The binder covers a mostly helical patch on the competence protein TfoX from an Acidobacteriota bacterium (the sequence may be a single domain of it). The patch takes in two helical stretches and the short loop between them.

Target: MASNEKLESLPNVGRVIAAKLRKIGIGSVSQFRERDPYEVFEQMRAEVDPDLCRCALASIVGAHYGVKWHKITAESAREYERRHPGFVWGKC

Starting antibody Fv, with VH as heavy and VL as light: VH: EVQLVESGGGLIQPGGSLRLSCAASGLSFDIPLVSWVRQAPGKGLEWVSVIFHTGRTYYADSVKGRFTISRDNSKNTLYLQMNSLRAEDTAVYYCAREYNTITSWGQGTLVTVSS VL: DIQMTQSPSSLSASVGDRVTITCQASQDISNDLNWYQQKPGKAPKLLIYDASTLKTGVPSRFSGSGSGTDFTFTISSLQPEDIATYYCQQDYGYSDTFGQGTRLEIK

Here is the predicted structure of the unmutated complex.
């Protein structure tokens, strides 16, 4: 599917998150969907904003799966913690 | 453009088992969060179970320990294994899927639990 | 679990009437509230999502409003084909709990 739609057309993705995705080289829906959302979030934290919280993770994971971030906040946070033992969340 | 088709319903005696399937078609992406919802004849809609993209599952209290939701991502198929069936499990069972903040429903499959 | 309290349980109105159905959530669910129409023998049909956004193809006489805990569904001018049962459904938590439904009849 060759969607070159703006990032802001993704669920959960507003102007702020879209800007951060662009800073790590993700400029289109197509580019975003090629990536593992947990790895995208990790890259965003490392390269753009180390203060991103579990809600930002849920927004990215939800955008990938087409799901509202509220529905997956707990599950996505748990999965990220599984991938990164010892990781501690900041405040939203 | 997403189509959901339930199958596997039928008539079963109390204490019996059935496995429902929900096949998804028209998808160009991974199946995300998917749920089963049921409706007893003449009654309202009742959420039954959900499976997350991580594989984690949740169940309504009325079915815990008897029903198991699962999925096969390679086939874009959701399953509901129903064991120890009771008369009160008689219902039309729908699968439901959220994508782009819109929930899509299948047509439903009827399960009748009767002596 | 998030409980949804829907009112009234049944409603009888005349063609052309304005119809209002309400739904209250047991906790703040932001705008994560959907409205469905269900006719006998059919699957529920989504009318409104995110509390107020009309699904494509749904007539403009249908509308929704609210956020937080209190939500309202309105049919501005009732038509004969609107006879159905209507459900609210929260879309905030992992369980997709529904209101008990409102059966709408034409006088």
């Amino acid at each position: 599917m060759a969607s070159n739609e703006k990032l802001e057309s993704l669920p959960n993705v507003g102007r702020v998150i879209a800007a951060k995705l662009r800073k790590i080289g993700i400029g289109s829906v197509s580019q975003f969907r090629e990536r593992d959302p947990y790895e995208v979030f990790e890259q965003m934290r490392a390269e753009v904003d180390p203060d991103l919280c579990r809600c930002a993770l849920a927004s990215i994971v939800g955008a990938h799966y087409g799901v509202k971030w509220h529905k997956i906040t707990a599950e996505s946070a748990r999965e990220y913690e599984r991938r990164h033992p010892g990781f501690v969340w900041g405040k939203c | 453009e997403v189509q959901l088709v339930e199958s596997g319903g039928g008539l079963i005696q109390p204490g019996g088992s059935l496995r429902l399937s929900c096949a998804a078609s028209g998808l160009s992406f991974d199946i995300p969060l998917v749920s089963w919802v049921r409706q007893a004849p003449g009654k309202g809609l009742e959420w039954v179970s959900v499976i997350f993209h991580t594989g984690r599952t949740y169940y309504a209290d009325s079915v815990k320990g008897r029903f198991t939701i699962s999925r096969d991502n390679s086939k874009n198929t959701l399953y509901l294994q129903m064991n120890s069936l009771r008369a009160e499990d008689t219902a039309v069972y729908y699968c439901a899927r959220e994508y782009n903040t819109i929930t899509s429903w299948g047509q439903g499959t009827l399960v009748t639990v009767s002596s | 679990d998030i409980q949804m309290t829907q009112s009234p349980s049944s409603l009888s109105a005349s063609v052309g009437d304005r119809v209002t159905i309400t739904c209250q959530a047991s906790q703040d669910i932001s705008n994560d509230l959907n409205w469905y129409q269900q006719k006998p023998g059919k699957a529920p049909k989504l009318l409104i999502y995110d509390a107020s956004t009309l699904k494509t193809g749904v007539p403009s006489r249908f509308s929704g409003s609210g956020s937080g805990t209190d939500f309202t569904f309105t049919i501005s001018s009732l038509q004969p084909e609107d006879i159905a049962t209507y459900y609210c459904q929260q879309d905030y938590g992992y369980s997709d709990t529904f209101g008990q439904g409102t059966r709408l009849e034409i006088k």

Every statement about binding here rests on computed structures, and nothing was measured. Numbering is sequential along each chain rather than by an antibody scheme, and residues not labelled heavy or light are the target's.

At the start, heavy CDR-H1 and CDR-H2 lie over Tyr38, Val61, Tyr65, Val67 and Ile72 and reach Glu75, Arg78 and Glu79. Heavy CDR-H3 follows the loop at Gly66, while light-chain aspartates pair with Lys68 and Lys71.

## Variant 1

Per the prediction, heavy R56G + heavy T101S + light Y92N appears to boost binding greatly, and it becomes the running best. Heavy Arg56 forms a salt bridge with Glu75 but also sits beside the positive Arg78. Glycine removes both interactions, and heavy Thr54 now hydrogen bonds to Glu75 while heavy His53 reaches Ile72. Heavy Ser101 and light Asn92 only graze Lys68 and His70, where their predecessors packed. Less crowding and repulsion may let CDR-H2 settle, though no mutation is isolated.

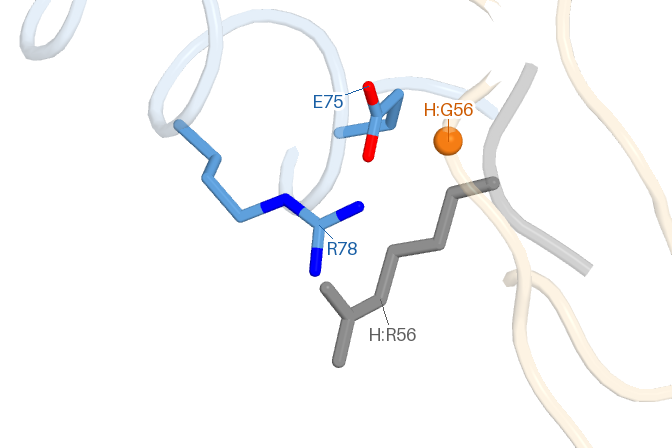
Heavy R56G beside Glu75 and Arg78, with the old side chain gray, the new one orange and target residues blue. In every panel, a dashed line is a polar contact in that particular model; the text follows the consensus of the predictions, so the two can differ.

## Variant 2

Once heavy T54H + heavy Y58W + light D96Y is in the sequence, predicted affinity is about unchanged, so the running best stays. Heavy Thr54 and heavy Tyr58 give up their hydrogen bonds to Glu75, and light Tyr96 cannot keep the salt bridge to Lys71. The pose shifts, bringing heavy Phe52 against Val67 and Lys71 and heavy Tyr99 against Pro11. That packing may offset the polar losses.

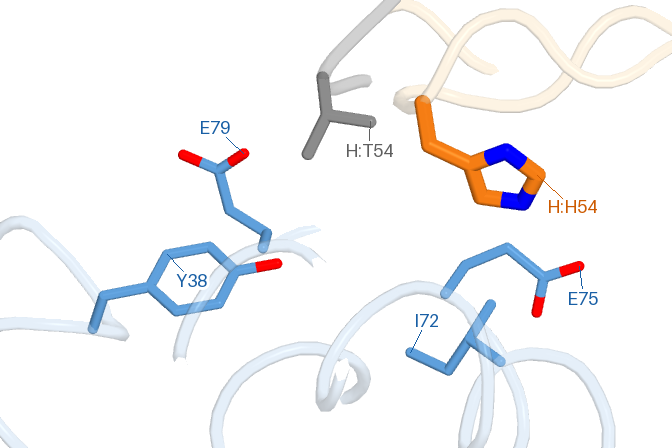
Heavy T54H with Tyr38, Ile72, Glu75 and Glu79.

## Variant 3

If heavy G55D + heavy Y99K is tested, it is expected to come out ahead of the running best, and both mutations are carried forward. Heavy position 55 makes no stable contact either way. Heavy Tyr99 rests against Tyr65 and Gly66, which the lysine only skims. The contacts do not explain the gain.

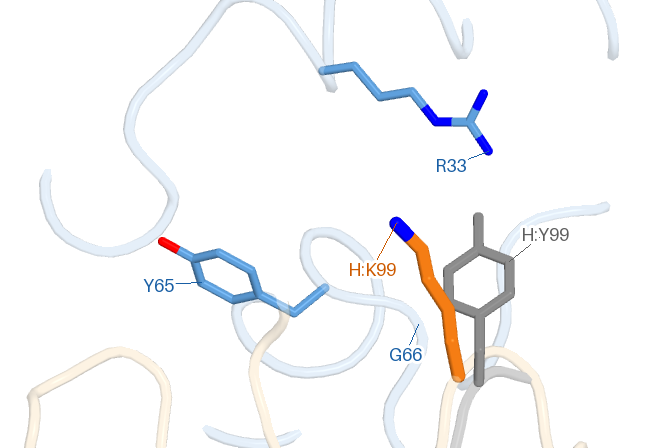
Heavy Y99K with Arg33, Tyr65 and Gly66.

## Variant 4

Heavy I31L + light D91T probably makes no real difference to modelled binding, and is not kept. Heavy position 31 stays off the target. Light Asp91 loses its salt bridge to Lys68, but light Asn31 gains a hydrogen bond to that lysine and heavy Glu98 pairs with Lys71. Neighbours seem able to cover for this aspartate.

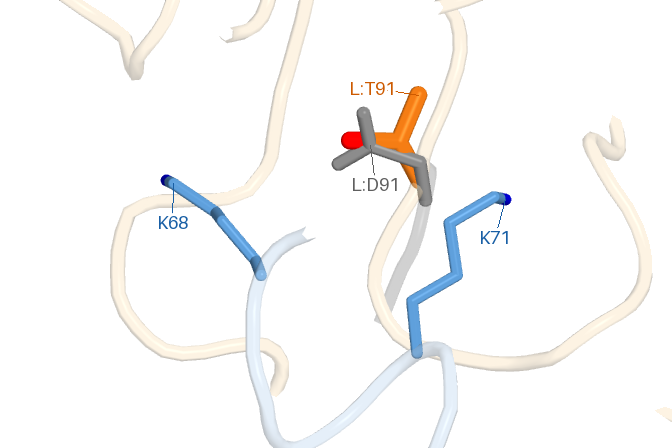
Light D91T near Lys68 and Lys71.

## Variant 5

The prediction for heavy L33K + heavy Y58I is severely compromised binding. The model cannot place the antibody reliably, so only the old contacts are known: heavy Leu33 lies against Lys71, and heavy Tyr58 hydrogen bonds to Glu75 and Arg78. A lysine next to Lys71 could be repelled, and isoleucine has no hydroxyl to offer.

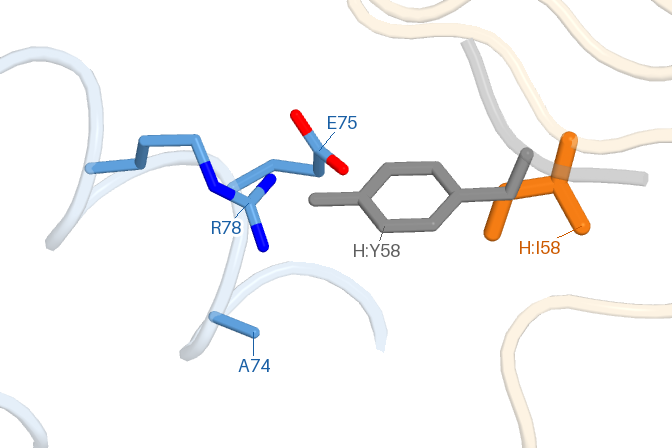
Heavy Y58I with Ala74, Glu75 and Arg78.

## Variant 6

With heavy P32E + heavy L33S + heavy S101A in place, computed affinity is much lower. Heavy Pro32 covers Tyr65 and Val67, and heavy Leu33 leans on Lys71, whereas their polar replacements hardly reach the target. Heavy Ala101 loses what was only a faint contact with Lys68. Stripping the nonpolar cover from CDR-H1 is the likeliest cause.

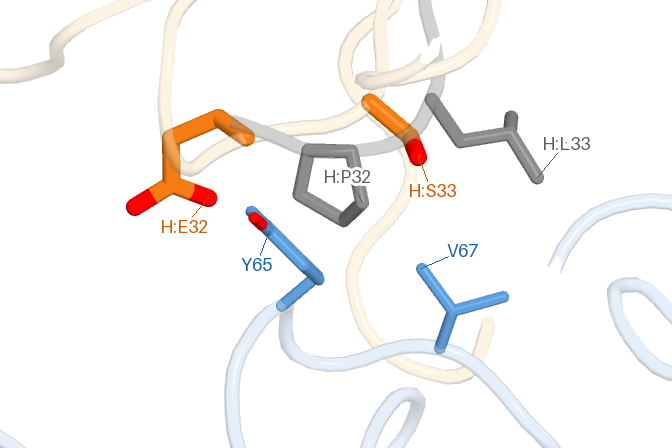
Heavy P32E and heavy L33S by Tyr65 and Val67, with the old binder laid onto the new pose.

## Variant 7

In a test, heavy F52L + heavy S101R is expected to fall far behind the running best. Heavy Phe52 spans Ile72 and Glu75, but leucine keeps only Glu75, and heavy Thr54 comes off Glu79. Heavy Arg101 brushes Pro11 and Asn12 instead of Lys68. The ring may be needed to reach Ile72, though an added positive charge near the lysines could also hurt.

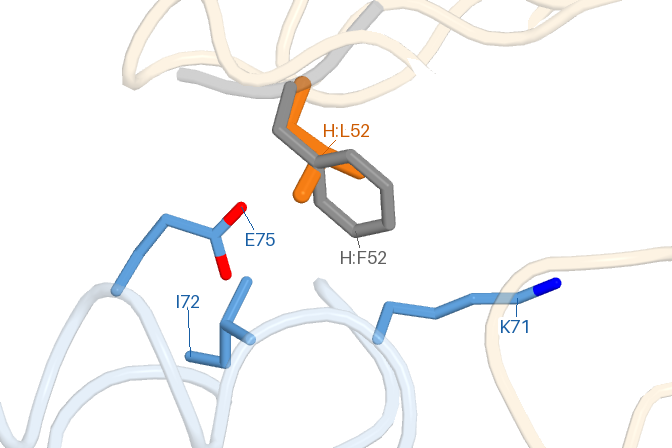
Heavy F52L with Lys71, Ile72 and Glu75, with the old binder laid onto the new pose.

## Variant 8

Heavy Y58L + heavy K99R probably impairs binding, going by the model. Leucine loses the tyrosine's hydrogen bonds to Glu75 and Arg78 and makes no lasting contact of its own. Heavy Arg99 brings its positive charge near Arg33, and the light chain's hydrogen bonds to His70 disappear. Either mutation could be responsible.

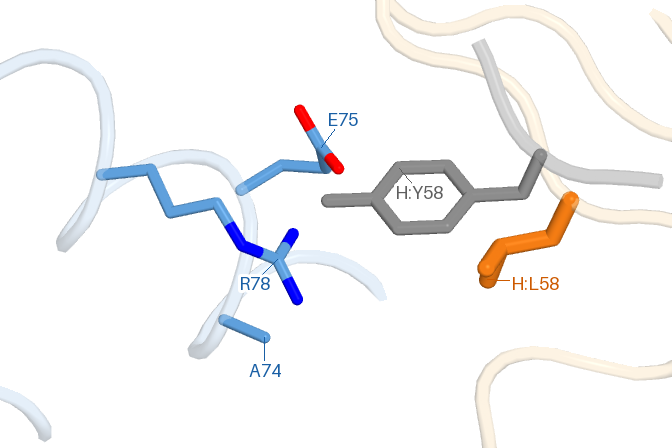
Heavy Y58L with Ala74, Glu75 and Arg78.

## Variant 9

As modelled, heavy P32R + heavy E98L + light Y94R appears to compromise binding badly. Heavy Arg32 keeps Tyr65 but loses Val67, and heavy Leu98 removes an acid near Lys71. Light Arg94 trades packing against Ala74 for a position near Arg78, and heavy Asn100 loses its backbone hydrogen bond to Gly66. All three mutations make the binder more positive, which likely suits this basic patch poorly.

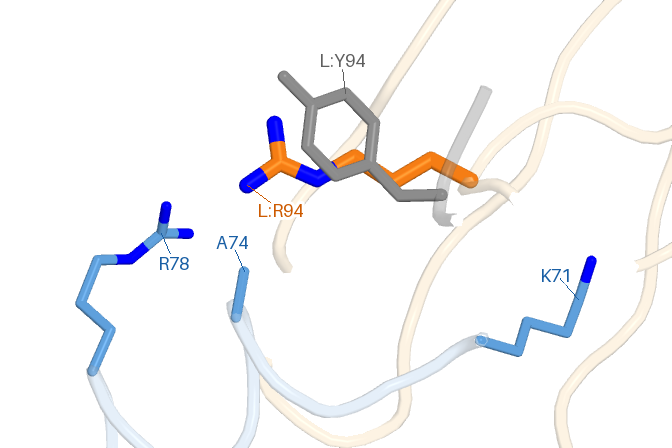
Light Y94R with Lys71, Ala74 and Arg78.

## Variant 10

Once light D50Y + light D96T is introduced, predicted affinity is lower. The two aspartates form salt bridges with Lys68 and Lys71 respectively. Light Tyr50 merely lies against Lys68, and light Thr96 falls out of contact. Heavy Glu98 picks up Lys71, apparently without making up the loss.

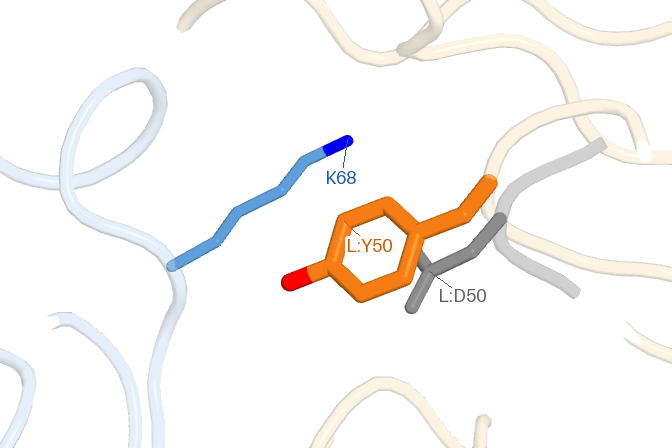
Light D50Y beside Lys68.

## Variant 11

If heavy G56Y + light D32L is tested, the model expects it to trail the running best by a wide margin. Heavy Tyr56 settles against Glu75 and Arg78, while heavy Tyr58 loses Glu75 and heavy His53 loses Ile72, suggesting that the ring displaces its neighbours. Light Leu32 still touches Lys68 and His70, but without the aspartate's salt bridge and hydrogen bond.

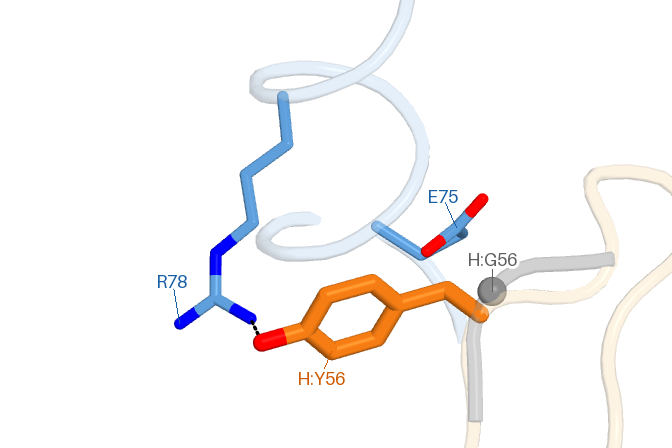
Heavy G56Y with Glu75 and Arg78.

## Variant 12

Heavy N100S + light D96S probably weakens modelled binding. Heavy Ser100 keeps the hydrogen bond to Gly66, which uses only backbone atoms. Light Ser96 loses the salt bridge to Lys71, and light Gly93 loses its backbone hydrogen bond there too. This echoes variant 10 and points toward light position 96, although variant 2 absorbs a tyrosine there in a shifted pose.

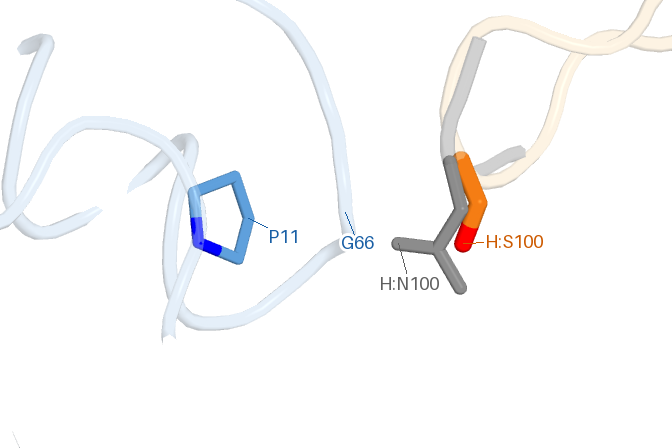
Heavy N100S by Pro11 and Gly66.

## Variant 13

Per the prediction, heavy S101V + light N92T appears to compromise binding. In the running best, light Asn92 rests against His70 and hydrogen bonds to it. Threonine exchanges this for a backbone hydrogen bond with Lys71, and heavy Val101 no longer grazes Lys68. Losing His70 may matter, as may having two beta-branched residues in these loops.

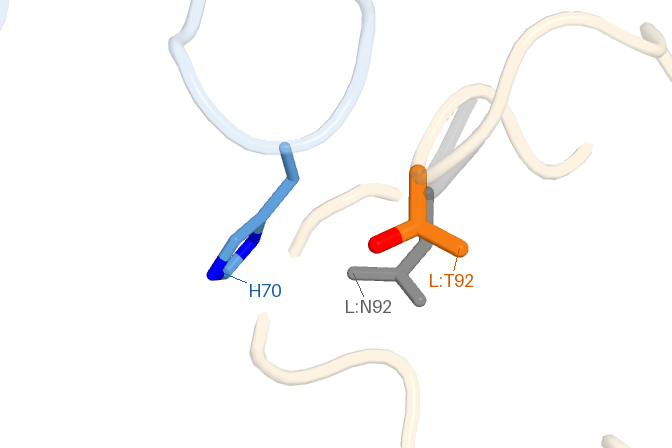
Light N92T near His70.

## Variant 14

With heavy E98G + heavy N100D in the sequence, computed affinity drops. Heavy Glu98 only brushes Lys71 beforehand, and heavy Asp100 preserves the backbone bond to Gly66, so the contacts explain little. Glycine may loosen CDR-H3, or the negative charge may be more useful at heavy position 98.

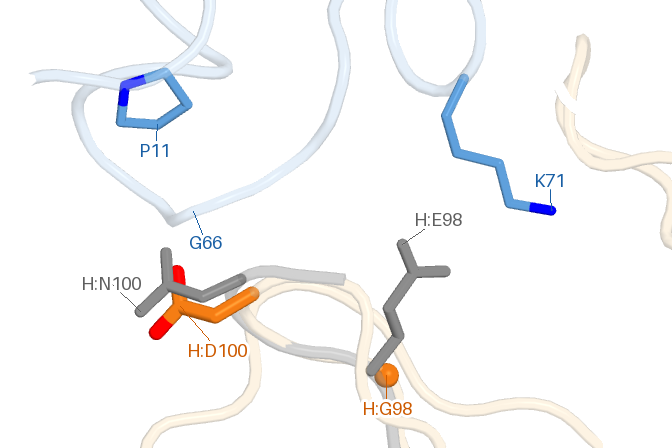
Heavy N100D and heavy E98G with Pro11, Gly66 and Lys71.

## Variant 15

If tested, heavy L33M + light S95T is predicted to land well behind the running best. Methionine touches Val67 as well as Lys71, and light position 95 just skims Lys71 either way. However, heavy His53 leaves Ile72, heavy Asn100 loses its bond to Gly66, and light Asn92 loses its bond to His70. Even conservative changes around Lys71 seem able to disturb several loops.

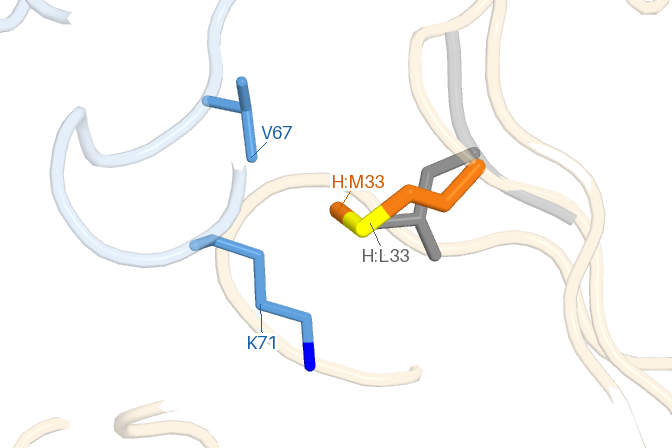
Heavy L33M with Val67 and Lys71.

## Variant 16

Heavy P32G + heavy G56S + light N92Y probably impairs predicted binding severely. Heavy Gly32 replaces the proline's packing against Tyr65 and Val67 with a backbone hydrogen bond to Tyr65. Heavy Ser56 hydrogen bonds to Glu75, and light Tyr92 stays against His70, now bonding through backbone. These contacts look reasonable and do not account for the drop.

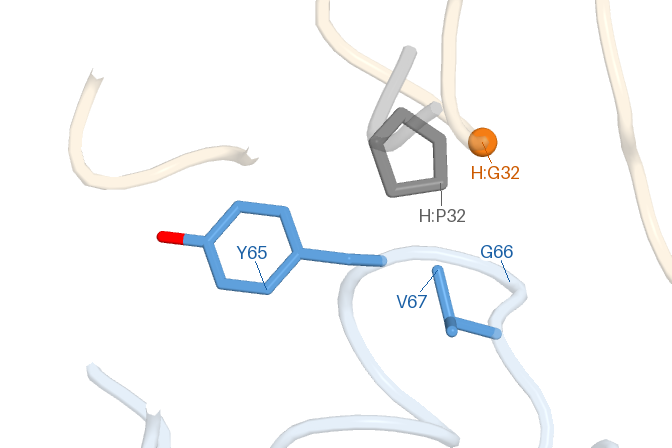
Heavy P32G with Tyr65, Gly66 and Val67, with the old binder laid onto the new pose.

## Variant 17

According to the model, heavy P32G + light D91T appears to boost binding, and it becomes the running best. Heavy Gly32 again trades packing for a backbone bond to Tyr65, while heavy Ile31 moves against Tyr65 and heavy His53 reaches Val61. Light Thr91 exchanges the Lys68 salt bridge for a backbone hydrogen bond to Lys71, which heavy Glu98 now pairs with. Light Asn92 and light Gly93 lose their bonds to His70 and Lys71.

Light D91T is part of the neutral variant 4, so the gain may come from the glycine letting CDR-H1 sit closer, or from the pair together. It also suggests that variant 16 suffers from its other mutations.

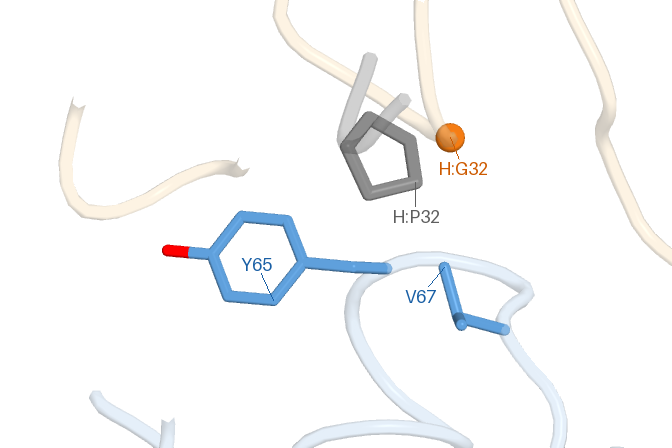
Heavy P32G by Tyr65 and Val67, with the old binder laid onto the new pose.

## What this target wants

Variant 17 is the overall best, with a confidently modelled interface and predicted binding far better than the start. It carries heavy P32G + G55D + R56G + Y99K + T101S and light D91T + Y92N.

Final sequence: VH: EVQLVESGGGLIQPGGSLRLSCAASGLSFDIGLVSWVRQAPGKGLEWVSVIFHTDGTYYADSVKGRFTISRDNSKNTLYLQMNSLRAEDTAVYYCAREKNSITSWGQGTLVTVSS VL: DIQMTQSPSSLSASVGDRVTITCQASQDISNDLNWYQQKPGKAPKLLIYDASTLKTGVPSRFSGSGSGTDFTFTISSLQPEDIATYYCQQTNGYSDTFGQGTRLEIK

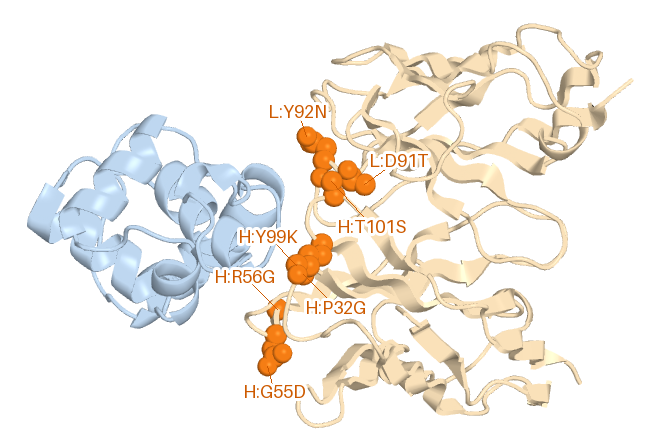
The final complex, with the target pale blue, the binder pale orange and side chains that differ from the start as orange spheres.

The predictions favor acids around the two lysines: light Asp32 and light Asp50 for Lys68, and light Asp96 and heavy Glu98 for Lys71. Light position 91 can do without its charge.

On the nonpolar part, they favor heavy Ile31 against Tyr65, heavy Leu33 over Val67 and Lys71, and heavy Phe52 over Ile72. Heavy His53 lies among Val61, Tyr65 and Ile72 and bonds to Tyr38. Backbone hydrogen bonds from heavy Gly32 and heavy Asn100 hold Tyr65 and Gly66. Glu75 suits hydroxyls, supplied by heavy Thr54 and heavy Tyr58, the latter also reaching Arg78.

Most mutations come in groups, so the cautions are inferences. The predictions favor leaving heavy position 56 as glycine and keeping serine at heavy 101 and asparagine at light 92. They argue against replacing heavy Leu33, swapping the rings at heavy 52 and 58 for aliphatic side chains, and placing positive charge next to Lys71 or Arg78.